# A nanobody against a glutaredoxin domain-containing protein

The target is a glutaredoxin domain-containing protein: MKFTVYSKEGCSFCKKAEQMLDIAKVDYVVYKLDDHFTKEGFISEFGNSSFPRITVDGKLIGGCLDTFRFLEEKNLV

The starting nanobody, numbered sequentially along its chain: QLQLVESGGGLVQAGGSMRLSCAASRNIAGLLVGWHRQAPGKQRELVAKIRGSSTYYADSVKGRFTISRDNTKNTVYLQMNSLKVEDTAVYYCAAIDMTGVSFYWGQGTQVTVSS

Modelled complex:
Amino acid sequence: MKFTVYSKEGCSFCKKAEQMLDIAKVDYVVYKLDDHFTKEGFISEFGNSSFPRITVDGKLIGGCLDTFRFLEEKNLV
Amino acid sequence: QLQLVESGGGLVQAGGSMRLSCAASRNIAGLLVGWHRQAPGKQRELVAKIRGSSTYYADSVKGRFTISRDNTKNTVYLQMNSLKVEDTAVYYCAAIDMTGVSFYWGQGTQVTVSS
């Protein structure tokens, strides 16, 4: 089970999501806007969504709060 | 800020019982509160958690440990029965406030189970 965090510079909820994934001891990678993907690519994939967007094995689970709910339901937090 | 203070740890014989307390500095009624433990050389693991009336226990402690809380005292308890040497660890109280996705940890209390 591999998480991907689509993040940007200066994003407080992105940092909270990363901290949560660290606490849960799961494998994850962080992609940064303008380093790993473009704004246009983000909109194409996720629409006009807020940051962060988090996927698990390529499937979107949502943002920071959705990630917490996902981890809690699996008893990883 | 929320502060969490664990107490009740110590040395106990295998087969014995012990109750841990986690005192919170403010109201915990809406929080997810859990007990985690870290044995020497192992990763920290969730042992039990409580939110509202919902509880969870790890398989390794189910039937032996009971989590409860007293919202009037802002305190969460872990009653540990039928203790095994494998339960030896530092036990941490943790709380998660969903309104701001904030995480709070106590300093931990040592539980040592001797044979």
């Amino acid at each position: 089970m591999k998480f991907t965090v689509y993040s940007k510079e200066g994003c407080s909820f992105c940092k909270k999501a990363e901290q949560m994934l660290d606490i849960a001891k799961v494998d994850y990678v962080v992609y940064k806007l303008d380093d790993h993907f473009t704004k246009e690519g983000f909109i194409s994939e996720f629409g006009n969504s807020s940051f962060p967007r988090i996927t698990v094995d390529g499937k979107l689970i949502g943002g920071c709060l959705d990630t917490f709910r996902f981890l809690e339901e699996k008893n990883l937090v | 800020q929320l502060q969490l203070v664990e107490s009740g740890g110590g040395l106990v014989q295998a087969g014995g019982s012990m109750r841990l307390s986690c005192a919170a500095s403010r109201n915990i009624a809406g929080l997810l509160v859990g007990w985690h433990r870290q044995a020497p050389g192992k990763q920290r693991e969730l042992v039990a958690k409580i939110r509202g009336s919902s509880t969870y226990y790890a398989d390794s402690v189910k039937g032996r440990f009971t989590i409860s809380r007293d919202n009037t005292k802002n305190t969460v308890y872990l009653q540990m029965n039928s203790l095994k040497v494998e339960d030896t660890a530092v036990y941490y109280c943790a709380a998660i406030d969903m309104t701001g996705v904030s995480f709070y940890w106590g300093q931990g209390t040592q539980v040592t189970v001797s044979s």

All structures and outcomes here are computed predictions, and none has been checked by measurement.

## CDR2 and the target's C-terminal end

Problem: The binder's K49, in CDR2, hydrogen bonds to the backbone of the target's E72 and V77. It also lies against the target's N75 and hydrogen bonds to it. Does K49H hurt binding?

Solution: Yes, it is predicted to hurt, so the starting design remains the reference, the best design so far. The variant has no reliable pose from which to read new contacts. Histidine is shorter than lysine and mostly uncharged, so it probably cannot reach and satisfy the same hydrogen bond acceptors.

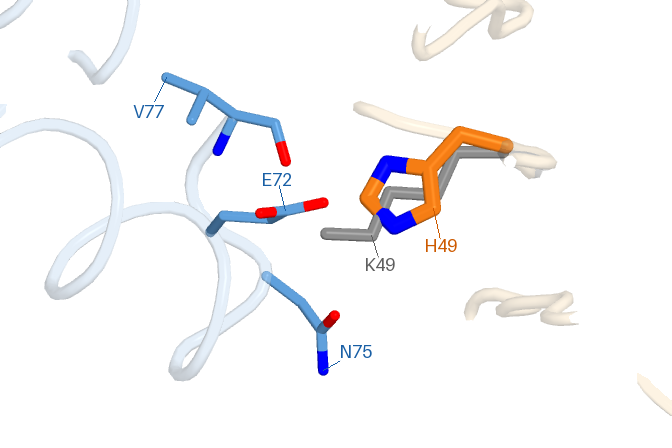
K49H is laid onto the reference's pose, with the old side chain in gray, the new one in orange and the target's E72, N75 and V77 in blue. Dashes in these pictures mark polar contacts in a single prediction; only those that persist from model to model count as bonds in the text.

Problem: The binder's Y56, also in CDR2, rests against the target's N75. Is Y56L likely to make the binder stickier?

Solution: No, likely less sticky, and the reference keeps Y56. This variant's placement on the target is uncertain. One possible reason for the loss is that branched leucine cannot offer N75 the flat face of a ring.

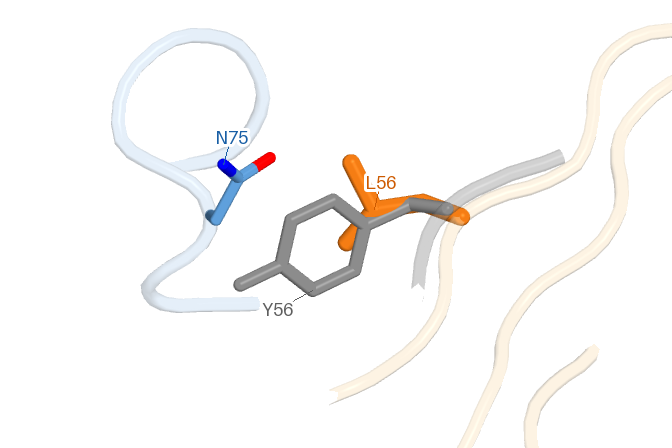
Y56L is shown with the target's N75.

Problem: Return to the binder's K49 and its hydrogen bonds to the target's E72, N75 and V77. Relative to the reference, would K49I be expected to raise or lower binding?

Solution: Lower it, most likely, so K49 stays. Again the pose is too uncertain to interpret, but an isoleucine side chain cannot form hydrogen bonds. Together with histidine, it suggests that this site needs lysine's long reach and charged tip.

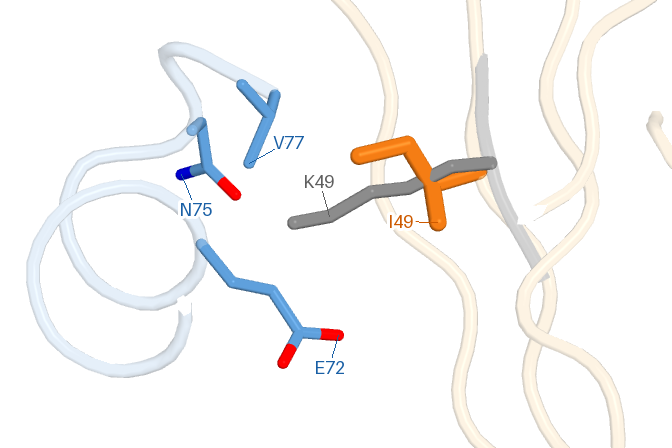
K49I is laid onto the reference's pose beside the target's E72, N75 and V77.

## CDR3 and the target's K16

Problem: In CDR3, the backbone of the binder's G100 hydrogen bonds to K16, on a target helix. What would you expect G100D to do to the strength of binding, if anything?

Solution: Probably strengthen it, and this variant becomes the reference. D100 keeps the backbone bond. The binder's V101 gives up its own backbone bond to K16 and settles against the target's L65, while the binder's S102 gains a hydrogen bond to K16. Aspartate may favor a better-fitting loop shape than flexible glycine does. Its negative charge may also suit the nearby lysine, although no salt bridge appears.

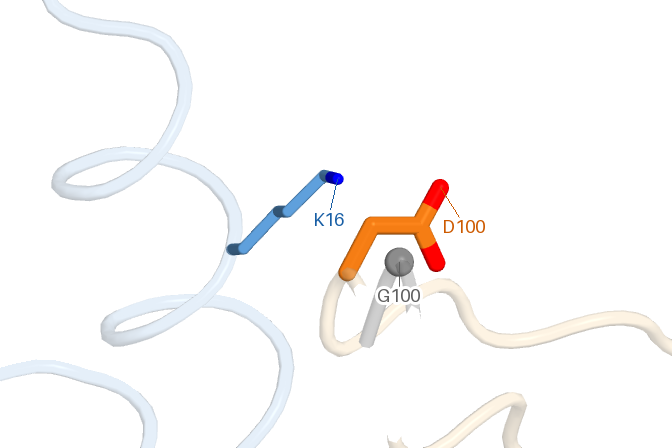
G100D is shown with the target's K16.

Problem: The binder's S102 now hydrogen bonds to the target's K16. Should we worry that S102D might wreck binding?

Solution: No, predicted binding is about the same, and the reference keeps S102. D102 lies against K16 and forms a salt bridge with it, and the binder's F103 gains contact with the target's V77. The new attraction may only just repay the cost of drawing charged groups away from water.

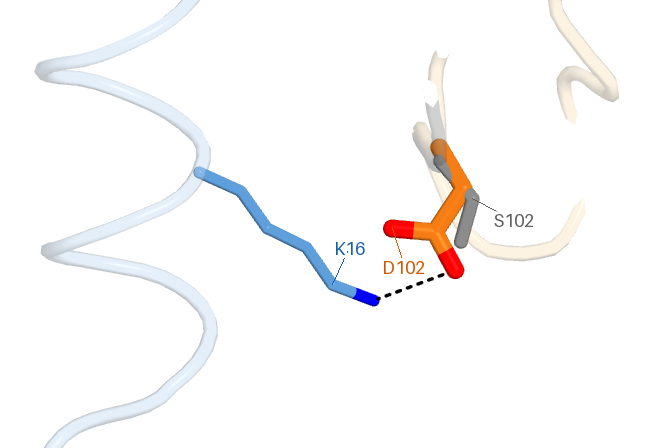
S102D is shown with the target's K16.

## CDR1 and CDR2

Problem: The binder's L31, in CDR1, has no lasting contact with the target. Does L31Q hurt binding?

Solution: No, it is predicted to help, and L31Q joins G100D in the reference. Q31 makes no lasting contact either, but the binder's F103 now meets the target's F68 and V77. The contacts at position 31 do not explain the gain. A polar residue may suit this spot better and influence how the loops sit.

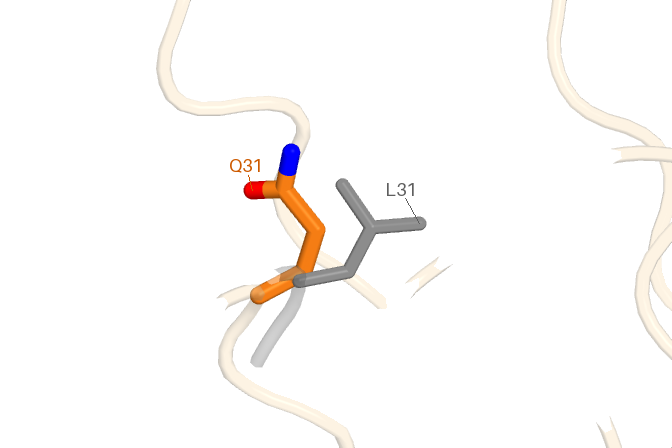
L31Q is shown with no target residue near enough to draw.

Problem: Next door, the binder's L32 leans on F68, in a target helix. Is L32K likely to make the binder stickier?

Solution: No, likely less sticky, so L32 stays. K32 still touches F68. The binder's K49 gains a salt bridge to the target's E72 but no longer fits closely against N75 and V77. A charge is probably a poor substitute for leucine beside this nonpolar ring, and the disturbance of K49 may add to the cost.

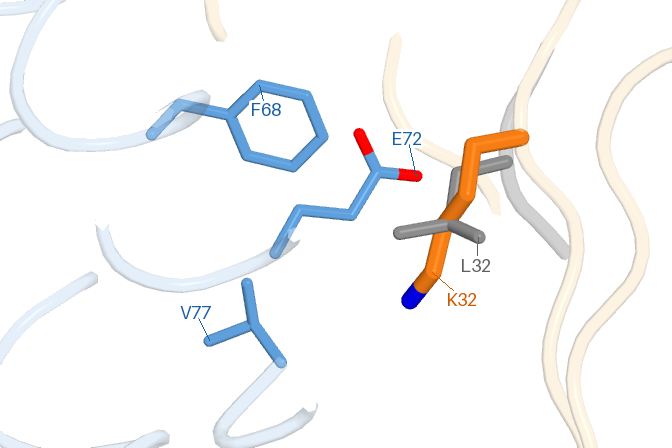
L32K is shown with the target's F68, E72 and V77.

Problem: Back in CDR2, the binder's Y56 lies against the target's N75. Relative to the reference, would Y56N be expected to raise or lower binding?

Solution: Lower it, most likely, and by a lot. The reference is unchanged. N56 still touches N75, while the binder's F103 loses contact with the target's F68. A small amide apparently cannot supply the broad support of a ring, even when it meets the same partner.

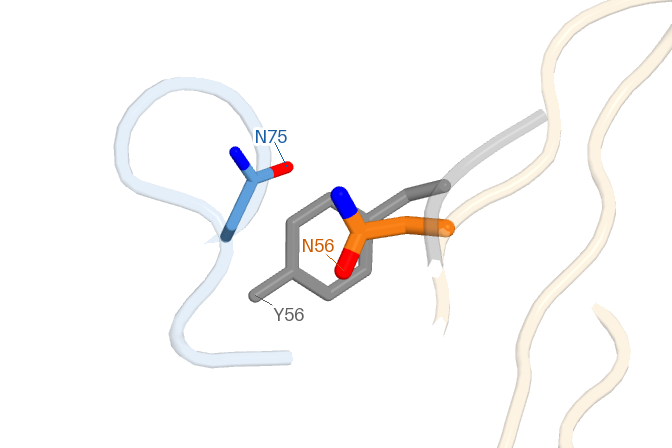
Y56N is shown with the target's N75.

## The target's helical face and adjoining loop

Problem: The binder's M98, in CDR3, sits against the target's F68. What would you expect M98F to do to the strength of binding, if anything?

Solution: Probably weaken it, so the reference keeps M98. F98 touches the target's L65 as well as F68, and the contacts alone do not account for the loss. Flexible methionine may adapt to this surface more comfortably than a rigid ring can.

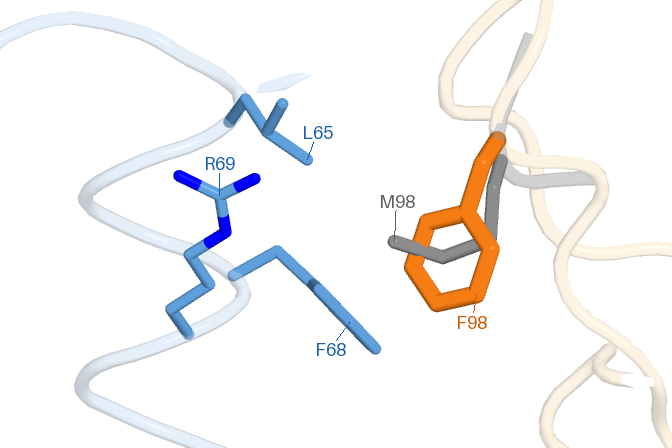
M98F is shown with the target's L65, F68 and R69.

Problem: In the reference, the binder's V101 nestles among the target's F13, C64 and L65. Should we worry that V101Y might damage binding?

Solution: Yes, binding is predicted to worsen, and V101 stays. Y101 keeps those partners and also reaches the target's M20 and F68. However, the binder's D100 loses its backbone bond to the target's K16, and the binder's F103 comes away from F68. The large ring seems to win its contacts by displacing its neighbors.

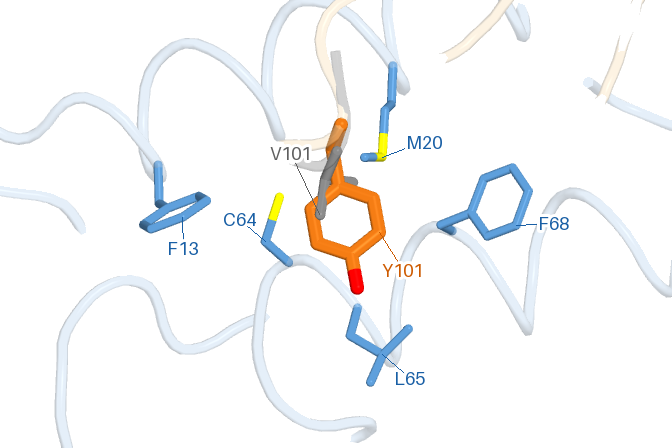
V101Y is shown with the target's F13, M20, C64, L65 and F68.

Problem: Y56F removes only the hydroxyl from the binder's ring that rests on the target's N75. Does it hurt binding?

Solution: No, predicted binding is essentially unchanged, and the reference keeps Y56. F56 rests on N75 just as tyrosine does. This suggests that the ring does the work and the hydroxyl adds little.

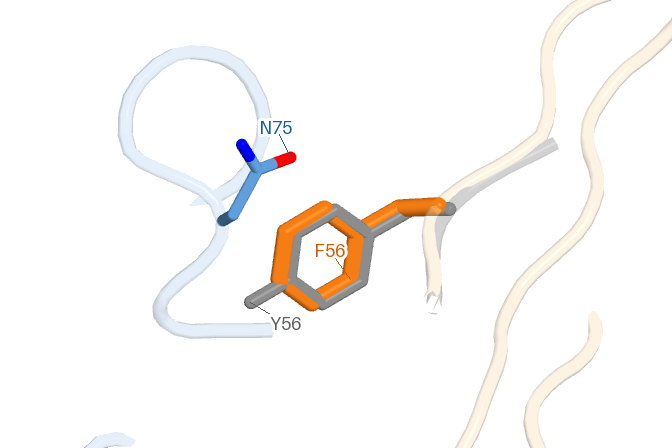
Y56F is shown with the target's N75.

Problem: Consider again the binder's V101, among the target's F13, C64 and L65. Is V101A likely to make the binder stickier?

Solution: No, likely less sticky, so the edit is dropped. A101 touches the target's M20 in place of valine's partners, and the binder's L32 picks up contact with the target's E72. Alanine probably leaves this nonpolar site underfilled. Since tyrosine also fares worse, an intermediate size appears to fit best.

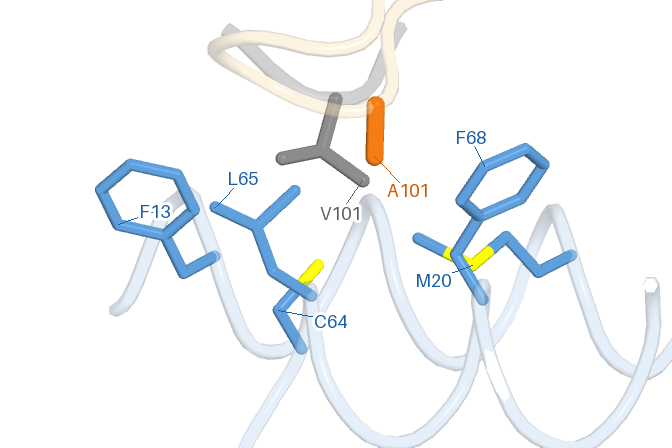
V101A is shown with the target's F13, M20, C64, L65 and F68.

Problem: The binder's T99 lies in CDR3 but makes no consistent contact with the target. Relative to the reference, would T99S be expected to raise or lower binding?

Solution: Neither; it would likely leave binding unchanged, and T99 stays. S99 has no consistent target partner either. Serine keeps the hydroxyl and omits a methyl group that the interface apparently does not use.

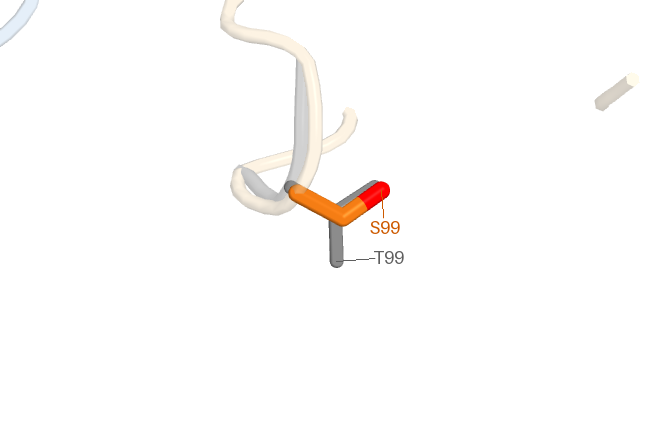
T99S is shown with no target residue near enough to draw.

Problem: The binder's I96, earlier in CDR3, touches the target's F68. What would you expect I96F to do to the strength of binding, if anything?

Solution: Probably strengthen it, and I96F joins L31Q+G100D in the reference. F96 keeps F68 and extends to the target's M20 and L65, while the binder's M98 also gains L65. The ring plausibly fills nonpolar space between the target's helices. Unlike tyrosine at position 101, it adds contacts without costing its neighbors any.

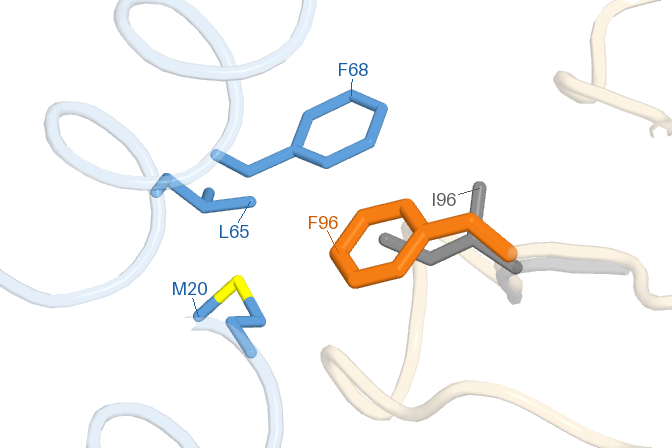
I96F is shown with the target's M20, L65 and F68.

Problem: The binder's L32 now lies against both F68 and V77 of the target. Should we worry that L32S might damage binding?

Solution: Yes, binding is predicted to worsen, so L32 stays. S32 trades those nonpolar contacts for a hydrogen bond to the target's E72. The binder's K49 shifts its packing from the target's N75 and V77 to E72, and the binder's M98 loses F68. As with L32K, a new polar link to E72 seems too little to make up for leucine's fit.

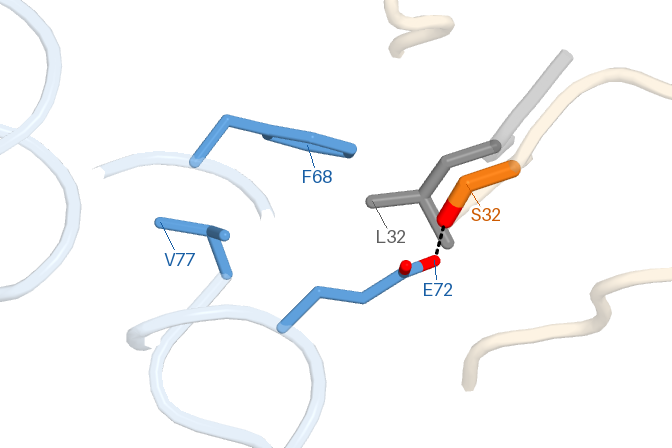
L32S is shown with the target's F68, E72 and V77.

Problem: The binder's Y56 still rests on the target's N75. Does Y56S, which offers a hydroxyl on a short side chain, hurt binding?

Solution: Yes, it is predicted to hurt badly, and the reference keeps Y56. S56 only grazes N75. The variants here suggest that side chain surface matters, ideally a flat one: phenylalanine matches tyrosine, leucine falls short, and small, polar asparagine and serine fall far short.

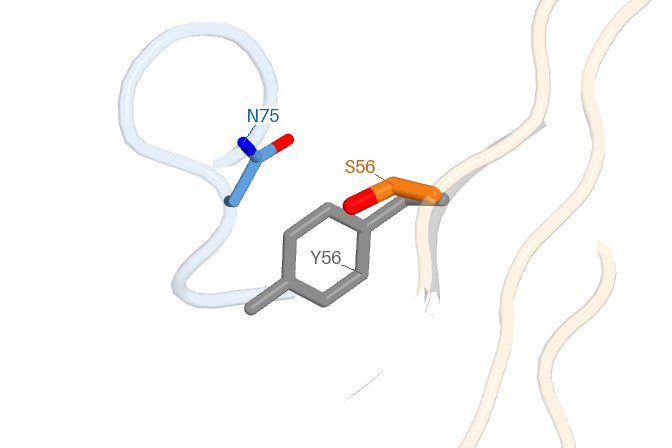
Y56S is shown with the target's N75.

## The whole interface

The best design overall is L31Q+I96F+G100D, whose predicted binding is far better than that of the starting design: QLQLVESGGGLVQAGGSMRLSCAASRNIAGQLVGWHRQAPGKQRELVAKIRGSSTYYADSVKGRFTISRDNTKNTVYLQMNSLKVEDTAVYYCAAFDMTDVSFYWGQGTQVTVSS

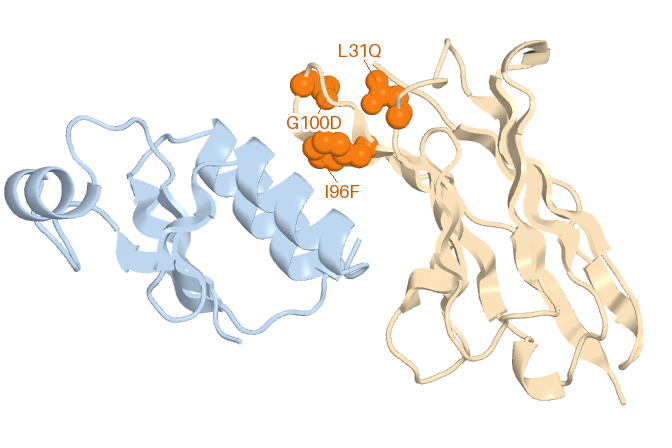
The final complex is shown with the target in pale blue, the binder in pale orange and the side chains of L31Q+I96F+G100D as orange spheres.

The predictions favor a binder that covers the target's nonpolar helical face with side chains of the right size. The binder's aromatic F96 spans the target's M20, L65 and F68, flexible M98 lies on L65 and F68, and compact V101 fits against F13, C64 and L65. From CDR1, nonpolar L32 covers the target's F68 and V77. The binder's F103 extends this patch over the target's M20, I23, F68 and V77. The framework contributes too, with W105 on the target's I23, L46 on its V77, and Q43 and R44 at its K25, though no variant tests F103 or these framework positions.

Around that patch, the predictions favor a lysine at binder position 49, bonding to the target's E72, N75 and V77, and an aromatic ring at 56 against N75. The binder's R51, also untested, adds a salt bridge to E72. Near the target's K16, aspartate is preferred to glycine at binder position 100, while serine and aspartate serve about equally at 102. Away from direct contact, glutamine is preferred to leucine at 31, and threonine and serine are equivalent at 99.

The predictions argue against replacing the binder's K49 with a shorter side chain, removing the ring at 56, putting a polar or charged residue at 32, placing phenylalanine at 98, or making 101 much larger or smaller. On this target, an added contact or salt bridge does not by itself improve predicted binding, and has to be weighed against the fit it may disturb.